# A nanobody against protein-L-isoaspartate(D-aspartate) O-methyltransferase

The surface covered by this nanobody had two adjoining parts: a hydrophobic patch rich in leucine, valine and methionine side chains, and a stretch of chain whose backbone was available for hydrogen bonding. Both belonged to a protein-L-isoaspartate(D-aspartate) O-methyltransferase from a bioreactor metagenome. All structures and effects on binding were computational predictions, not measured in any assay.

Target sequence: MAELLLGAPLVKTEGLGRVLEIGTGCGYQAAVLGRIAKEVYTIERLRALHEKARDNLRPLRLTNVHLILGDGMQGYPKGAPYAAVISAAGGEKLPEQWCDQLAVGGRLVAPMAGPDGKQVLLVVDKTAVGLKQTILEAVNFVPLKSGVA

Starting nanobody: QVQLQESGGGLVQAGGSLRLSCAASGGTSSIRIMAWFRQAPGKAREFAAGIAAIGGLTDYEDSVKGRFTISRDNAKNTMYLQMNSLKPEDTAVYYCAAVNGTTFFVREFDSDYAYWGKGTQVTVSS

Computed backbone of the complex, before any changes:
């Protein structure tokens, strides 16, 4: 999923700037993003996972990764606008706040419920004239697991 | 083959409300966008509202924003348009339209829609 963010027009000209991750889990993807983005904001609603991610990330000394305990459905307006938004978990509806918090030229990647209940990967590119959506169908997406380390 | 059937049009007084429905049948798993277009007498057909089948993102023409609400029931493959605070200038034939494909905007040009319903008349009297 993180690789898809590198295709956004804003990323191609300015690098992967500010990134919002919805669902920190164990912190694995936040750590990956922290190596390639200017700033990472990652939000987790479950305290146990938030604390595990903090413990996992501590030895990596990634000063540009900001762990937030909270409900990610509203995004994180304090860090907006984002060059990229990535969600670890999918649902039936993409929150409008995530798209509102994208910068023009930014990209959102999220798993969503598709036809027949199958999971698909939704890619949203924010343009000056609207939100360009691309559906990537996969037979077996494995959702990012919450870490138990 | 996707088939679209509108219902819910009629005559209503200014300030009133109507709810339009569009039922989709046939190869509906390929639908990416459903939208309402409207055509007033002597005018070009114009986009009114659209909704993504996956993720549920919406878009509205400025003249209806805040008054019209689009929604979709994925289990029934049915799109709805709740029209509130209706004005005489909302009088038109309302068409349901759908786009398939892998890359799309919620609001597309008329020519990008592959499937169209027959339309339903909405008349708003003064």
């Amino acid at each position: 999923m993180a690789e898809l963010l590198l295709g956004a027009p804003l990323v191609k000209t300015e690098g992967l700037g500010r990134v919002l991750e919805i669902g920190t889990g164990c912190g694995y993807q936040a750590a990956v993003l922290g190596r390639i983005a200017k700033e990472v904001y990652t939000i987790e609603r479950l305290r146990a996972l938030h604390e595990k991610a903090r413990d996992n990330l501590r030895p990596l000394r990634l000063t540009n990764v900001h762990l937030i305990l909270g409900d990610g459905m509203q995004g994180y307006p304090k860090g907006a606008p984002y060059a990229a938004v990535i969600s670890a978990a999918g649902g039936e509806k993409l929150p409008e706040q995530w798209c509102d918090q994208l910068a023009v030229g930014g990209r959102l990647v999220a798993p969503m419920a598709g036809p027949d209940g199958k999971q698909v990967l939704l890619v949203v590119d924010k343009t000056a004239v609207g939100l360009k959506q691309t559906i990537l169908e996969a037979v077996n997406f494995v959702p990012l697991k919450s870490g138990v380390a | 083959q996707v088939q679209l059937q509108e219902s819910g049009g009629g005559l209503v007084q200014a300030g009133g409300s109507l709810r339009l429905s569009c039922a989709a049948s046939g190869g509906t798993s390929s639908i990416r966008i459903m939208a309402w277009f409207r055509q007033a007498p002597g005018k070009a057909r114009e986009f009114a509202a659209g909704i993504a089948a996956i993720g549920g993102l919406t878009d509205y023409e400025d003249s209806v924003k805040g008054r019209f609400t689009i929604s979709r029931d994925n289990a029934k493959n049915t799109m709805y348009l709740q029209m509130n605070s209706l004005k005489p200038e909302d009088t038109a034939v309302y068409y349901c339209a759908a786009v398939n494909g892998t890359t799309f905007f919620v609001r597309e040009f008329d020519s990008d829609y592959a499937y169209w319903g027959k339309g339903t008349q909405v008349t708003v009297s003064s």

Residues were numbered sequentially along each chain, without an antibody numbering scheme. In the binder's CDR2, Ile54 lay against target Met112, Val120 and Ile135, and Leu57 against target Leu94, Cys99 and Gln133. In CDR3, Thr102 and Phe104 paired their backbones with target Ile135 and Gln133. From CDR1, Arg32 formed a salt bridge with target Glu137.

Each mutant carried several edits to the binder and was compared with the baseline, the best design up to that point.

## CDR2 and the contacts around it

The mutant with L57K, T58L and F105Y was expected to be a much weaker binder. It could not be placed reliably on the target, so its contacts were unknown. Lysine put a charge where Leu57 had met target Leu94 and Cys99, and Leu58 lacked the hydroxyl of Thr58, which had hydrogen-bonded to target Glu96. Either change could have contributed.

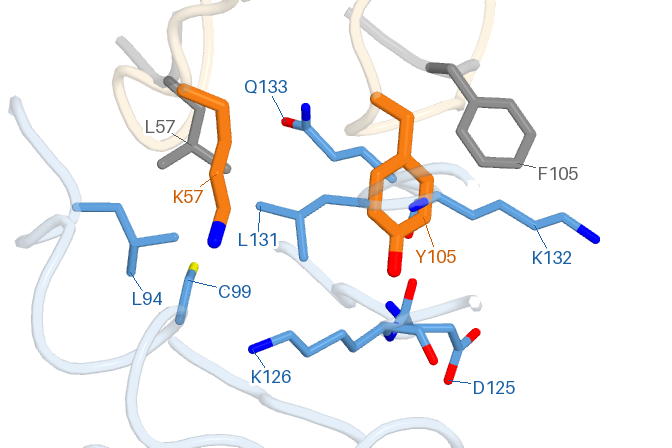
F105Y and L57K overlaid on the earlier pose near target Leu94, Cys99, Leu131 and Lys132, with old side chains gray, new ones orange and target residues blue. Throughout, dashed lines are the polar contacts of just the one model drawn; the text counts only contacts that most of the models share.

Together, S29A, L57T and F105L were predicted to be very damaging. No dependable complex emerged. Threonine is shorter and more polar than leucine and may have covered the hydrophobic patch poorly, while Leu105 offered less surface than the ring that had rested on target Thr127, Gly130, Leu131 and Lys132.

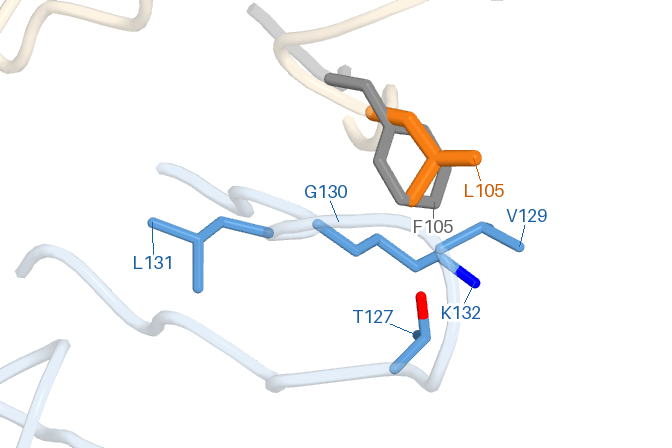
F105L beside target Thr127, Val129, Leu131 and Lys132.

I54L, G55S and L57F, all in CDR2, were expected to hurt greatly. The binding geometry was again uncertain. Positions 54 and 57 stayed hydrophobic, which suggested that shape mattered too, or that serine disturbed the loop where Gly55 had made a backbone hydrogen bond with target Leu94.

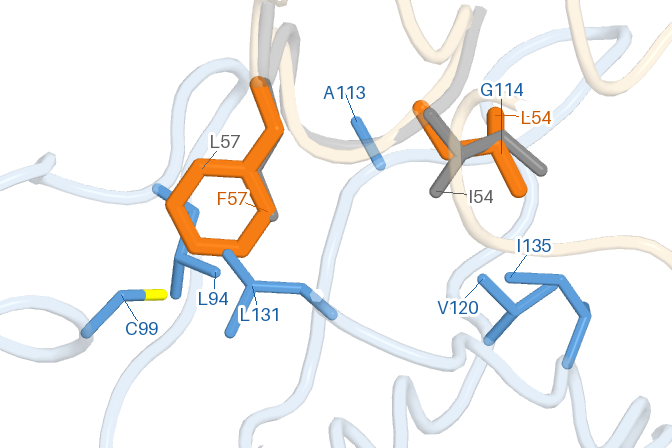
L57F and I54L overlaid on the earlier pose among target Leu94, Cys99, Val120 and Ile135.

With S29R and G55N, predicted binding was far weaker. The model settled on no reliable arrangement. Arginine added bulk where Ser29 had touched target Pro115. Glycine can adopt backbone angles that most residues disfavor, so asparagine might also have strained or crowded the approach to target Leu94.

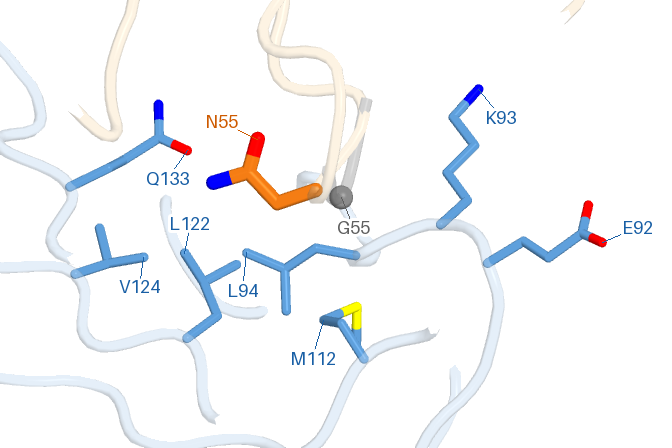
G55N overlaid on the earlier pose near target Lys93, Leu94, Met112 and Gln133.

The pair L57E and F104Y was predicted to be highly damaging. Tyr104 kept the backbone bond and packing of Phe104, but Glu57 left target Leu94, Cys99 and Gln133 and touched only Leu131. This pointed toward position 57, since burying a carboxylate among nonpolar groups is costly.

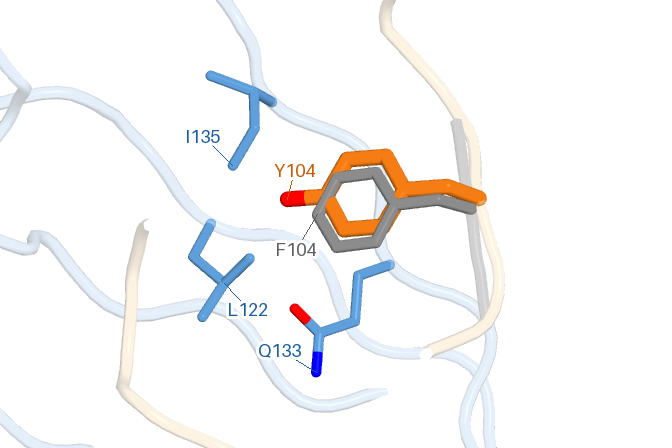
F104Y with target Leu122, Gln133 and Ile135.

## CDR1 and CDR3 around the contact surface

I33L in CDR1 and D112K in CDR3 were expected to help, and this mutant became the baseline. Neither position had a steady target contact before or after. Elsewhere, binder Arg32 gained packing against target Ile135, Ile54 a backbone hydrogen bond to target Gln133, and Leu57 a contact with target Val124, while Ser29 lost its packing against target Pro115. The edits may have reseated the loops indirectly, but their contributions could not be separated.

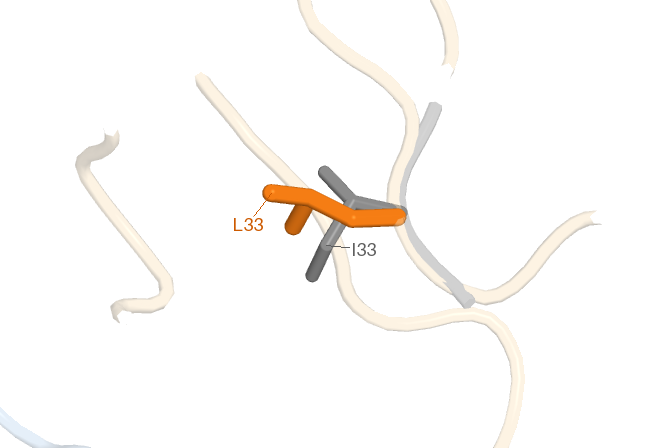
I33L, with no target residue near enough to be drawn.

F105Y with S111G was predicted to be tolerated, with no gain to carry forward. In the baseline, Phe105 lay across target Thr127, Val129, Gly130, Leu131 and Lys132, and tyrosine kept all but Leu131. Binder position 111 remained without a steady contact. The ring's site apparently had room for a hydroxyl.

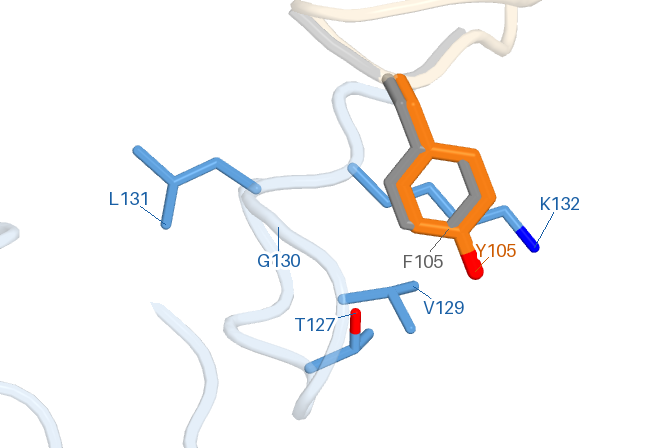
F105Y against target Thr127, Val129, Gly130 and Lys132.

S29V, T58N and F105R gave a mutant expected to be a far weaker binder. Positions 29 and 58 had little or no target contact in either form. Arg105 hydrogen-bonded to target Thr127 but retained packing only with Lys132, seemingly a poor exchange for the broad ring. Three other contacts also disappeared: binder Ile54 with target Gln133, Leu57 with target Val124, and the backbone bond from Val106 to target Leu131.

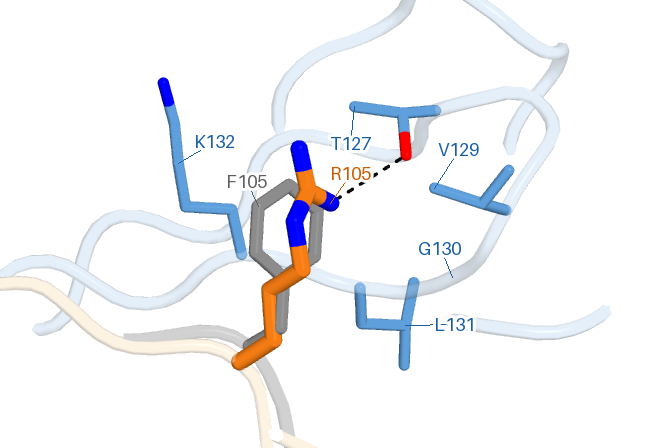
F105R near target Thr127, Leu131 and Lys132.

## The hydrophobic patch and its borders

The combination of I54L, G55S and F105W was expected to hurt. Leu54 held on to target Met112 and Ile135 but lost Pro115, Val120 and the bond to Gln133. Ser55 kept the backbone bond to target Leu94 and added packing there and a hydrogen bond to Gln133, while Trp105 preserved the ring's contacts. Binder Leu57 also lost target Val124, and Val106 its backbone bond. The new serine contacts apparently did not make up for a poorer overall fit.

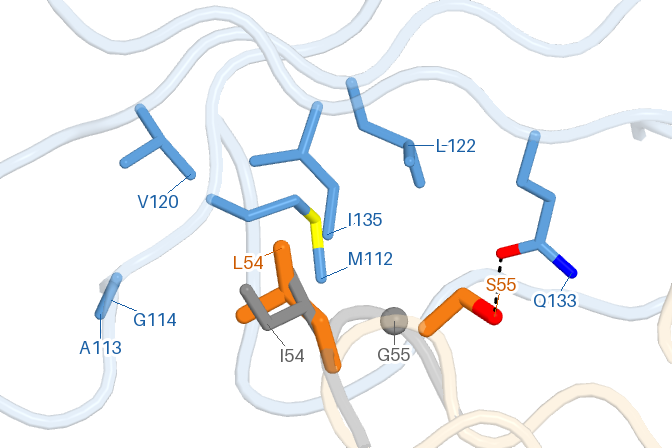
I54L and G55S among target Met112, Val120, Gln133 and Ile135.

L57R and T102E were predicted to be damaging. Arg57 exchanged target Leu94, Cys99 and Val124 for Leu131, much as glutamate had left the patch earlier, suggesting that neither charge suited it. Glu102 kept the backbone bond to target Ile135 but brought a negative charge close to target Glu137, a plausible source of repulsion. The backbone hydrogen bonds of binder Ile54 and Val106 were lost as well.

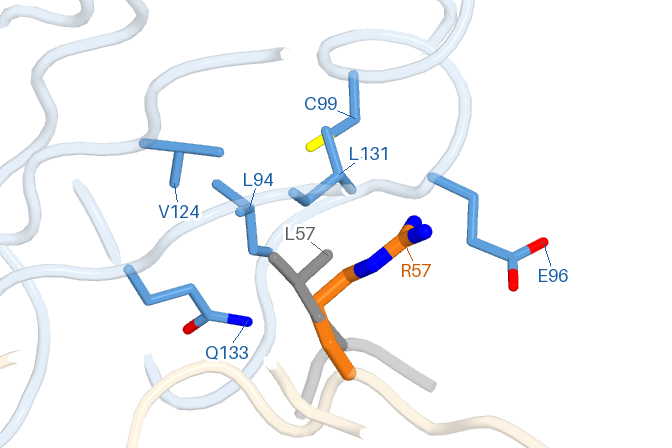
L57R near target Leu94, Cys99, Val124 and Leu131.

For S29P, A52T and G55D, the mutant was expected to be a much weaker binder. No trustworthy pose was available to explain it. Ser29 and Ala52 had only grazed the target, whereas Gly55 had bonded to the backbone of target Leu94. A charged side chain at such a close approach was a reasonable suspect, although the other edits could have reshaped the loops.

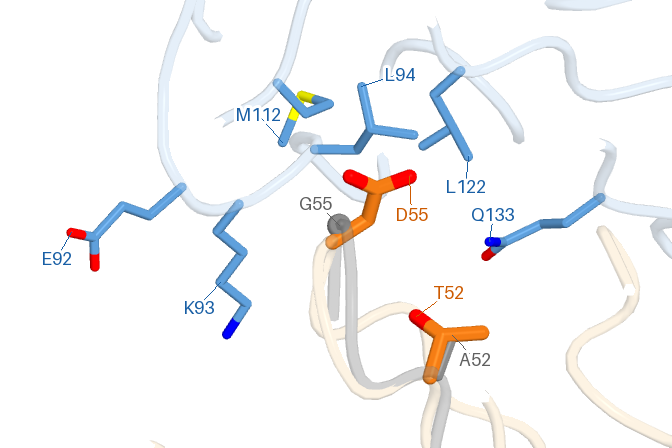
G55D and A52T overlaid on the earlier pose near target Glu92, Leu94, Met112 and Gln133.

## CDR3 along the target backbone

T103I, F104Y and F105Y were together expected to hurt. Ile103 packed against target Lys132 and Thr134 but could not keep threonine's hydrogen bond to Thr134. Tyr104 gained a hydrogen bond to target Gln133, but both it and binder Arg32 lost their packing against target Ile135. Because Tyr105 kept its contacts and had already been tolerated, positions 103 and 104 were the likelier causes.

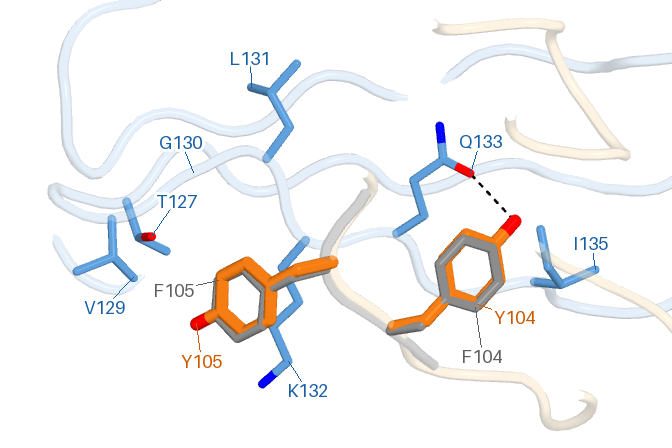
F105Y and F104Y along target Thr127, Lys132, Gln133 and Ile135.

The mutant carrying S29P, R32H and F105I was expected to be a weaker binder. Neither Pro29 nor His32 touched the target steadily, so the packing of Arg32 against target Ile135 was gone. Ile105 reached only target Lys132, perhaps because a side chain branched near the backbone could not spread like a ring. The same three outlying contacts vanished as in the F105R mutant.

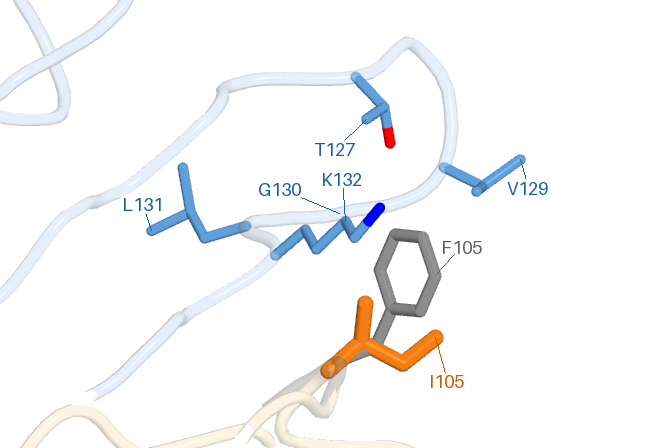
F105I beside target Thr127, Val129 and Lys132.

A52V, L57D and F104Y were predicted to be severely damaging. The complex was too uncertain for its contacts to be read. A short, charged aspartate in place of Leu57 fitted the pattern of earlier losses, though added bulk at position 52 or the hydroxyl at 104 could have shared the blame.

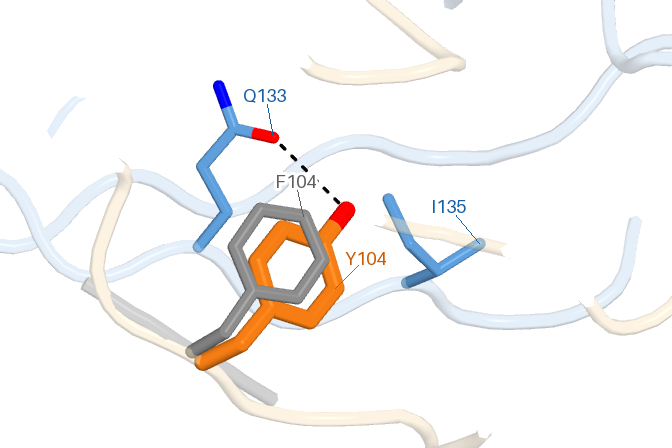
F104Y next to target Gln133 and Ile135.

T58I, T102V and F105L left predicted binding about the same, and the baseline stood. Position 58 still had no steady contact, and Val102 kept the bond to target Ile135, which needed only backbone atoms. Leu105 touched just target Val129 and Lys132, so a ring was not essential in this setting. In hindsight, this shifted suspicion toward L57T in the earlier mutant containing F105L.

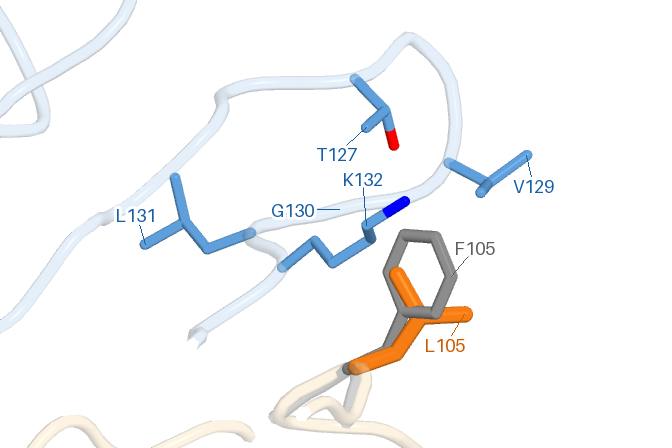
F105L with target Val129, Gly130, Leu131 and Lys132.

T103V and F104L were predicted to be tolerated but were not kept. Val103 traded the hydrogen bond to target Thr134 for packing. Leu104 retained its backbone bond to target Gln133 while losing the ring's packing against Gln133 and Ile135. Backbone pairing thus seemed to matter more than these side-chain contacts, whose loss alone could not explain the earlier result with Ile103 and Tyr104.

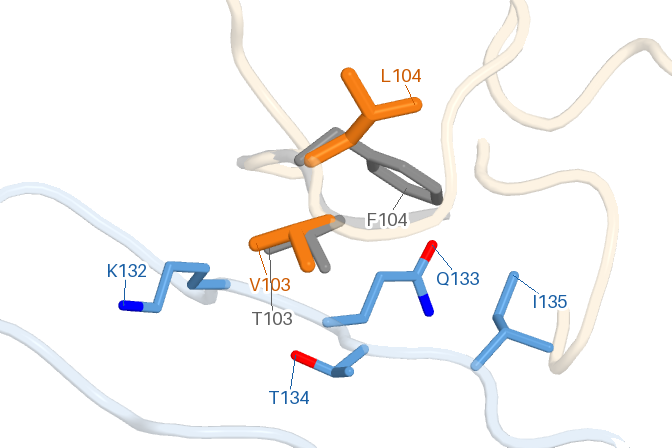
F104L and T103V along target Lys132, Gln133, Thr134 and Ile135.

## The flanks of the paired segment

V99L, F105Y and V106L were predicted to be advantageous, and all three entered the baseline. Leu106 kept the backbone bond to target Leu131 and now also packed against that residue, plausibly because leucine reaches farther than valine. Tyr105 touched target Thr127, Val129 and Lys132 but no longer Gly130 or Leu131, and binder position 99 had no steady contact before or after. The added packing was the most visible explanation, although no mutant isolated it.

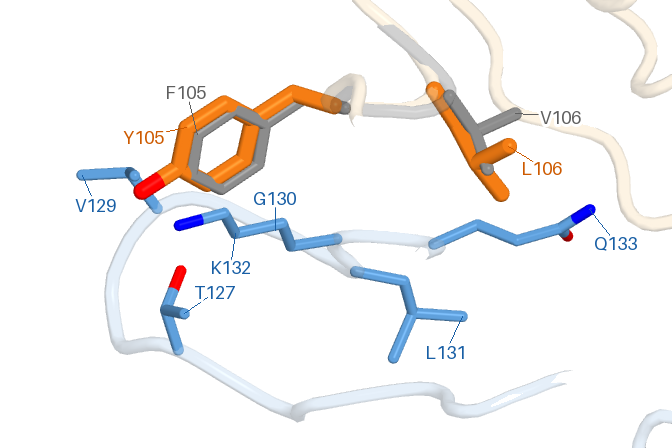
F105Y and V106L beside target Thr127, Val129, Leu131 and Lys132.

R32Q with F109G was expected to make little difference, leaving the baseline in place. Gln32 only brushed target Ile135, where arginine had packed, and binder Phe104 lost its contact with the same residue. Position 109 had no steady contact either way. These two contacts with target Ile135 appeared dispensable here.

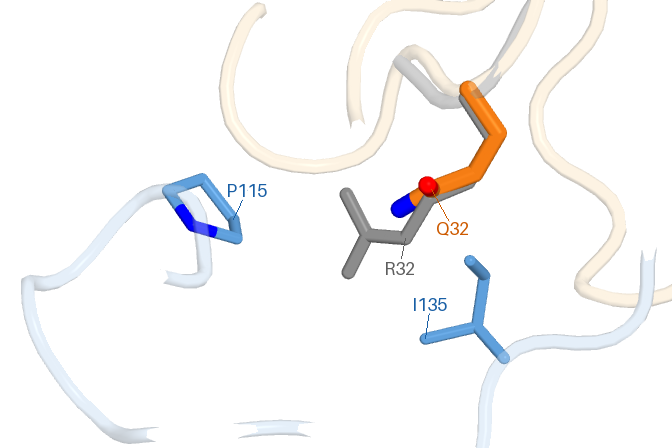
R32Q near target Pro115 and Ile135.

## The whole interface

The best design carried I33L, V99L, F105Y, V106L and D112K. It was expected to be a much stronger binder than the starting nanobody, and its interface was modelled with confidence.

Final nanobody: QVQLQESGGGLVQAGGSLRLSCAASGGTSSIRLMAWFRQAPGKAREFAAGIAAIGGLTDYEDSVKGRFTISRDNAKNTMYLQMNSLKPEDTAVYYCAALNGTTFYLREFDSKYAYWGKGTQVTVSS

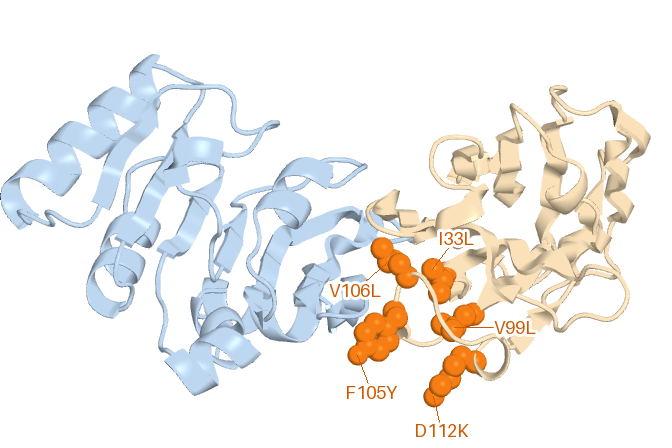
The final complex, with the target pale blue, the binder pale orange and side chains that differ from the start as orange spheres.

The predictions favored a closely fitted, aliphatic CDR2: Ile54 against target Met112, Pro115, Val120, Leu122 and Ile135, Gly55 bonded to the backbone of target Leu94, and Leu57 against target Leu94, Cys99 and Val124. Every mutant that altered one of these three fared worse, though always with other edits present.

In CDR3, they favored backbone pairing from binder positions 102, 104 and 106 to target Ile135, Gln133 and Leu131. Side chains had more freedom there: threonine or valine at 102 and 103, phenylalanine or leucine at 104, and phenylalanine, tyrosine or leucine at 105, with leucine at 106 adding packing. Binder Leu33, Leu99 and Lys112 accompanied the predicted gains without steady target contacts.

The predictions argued against a charge at binder position 57, a side chain at 55 and a change of branching at 54. With less certainty, they also disfavored an acid at 102 near target Glu137, tyrosine at 104, and arginine or isoleucine at 105.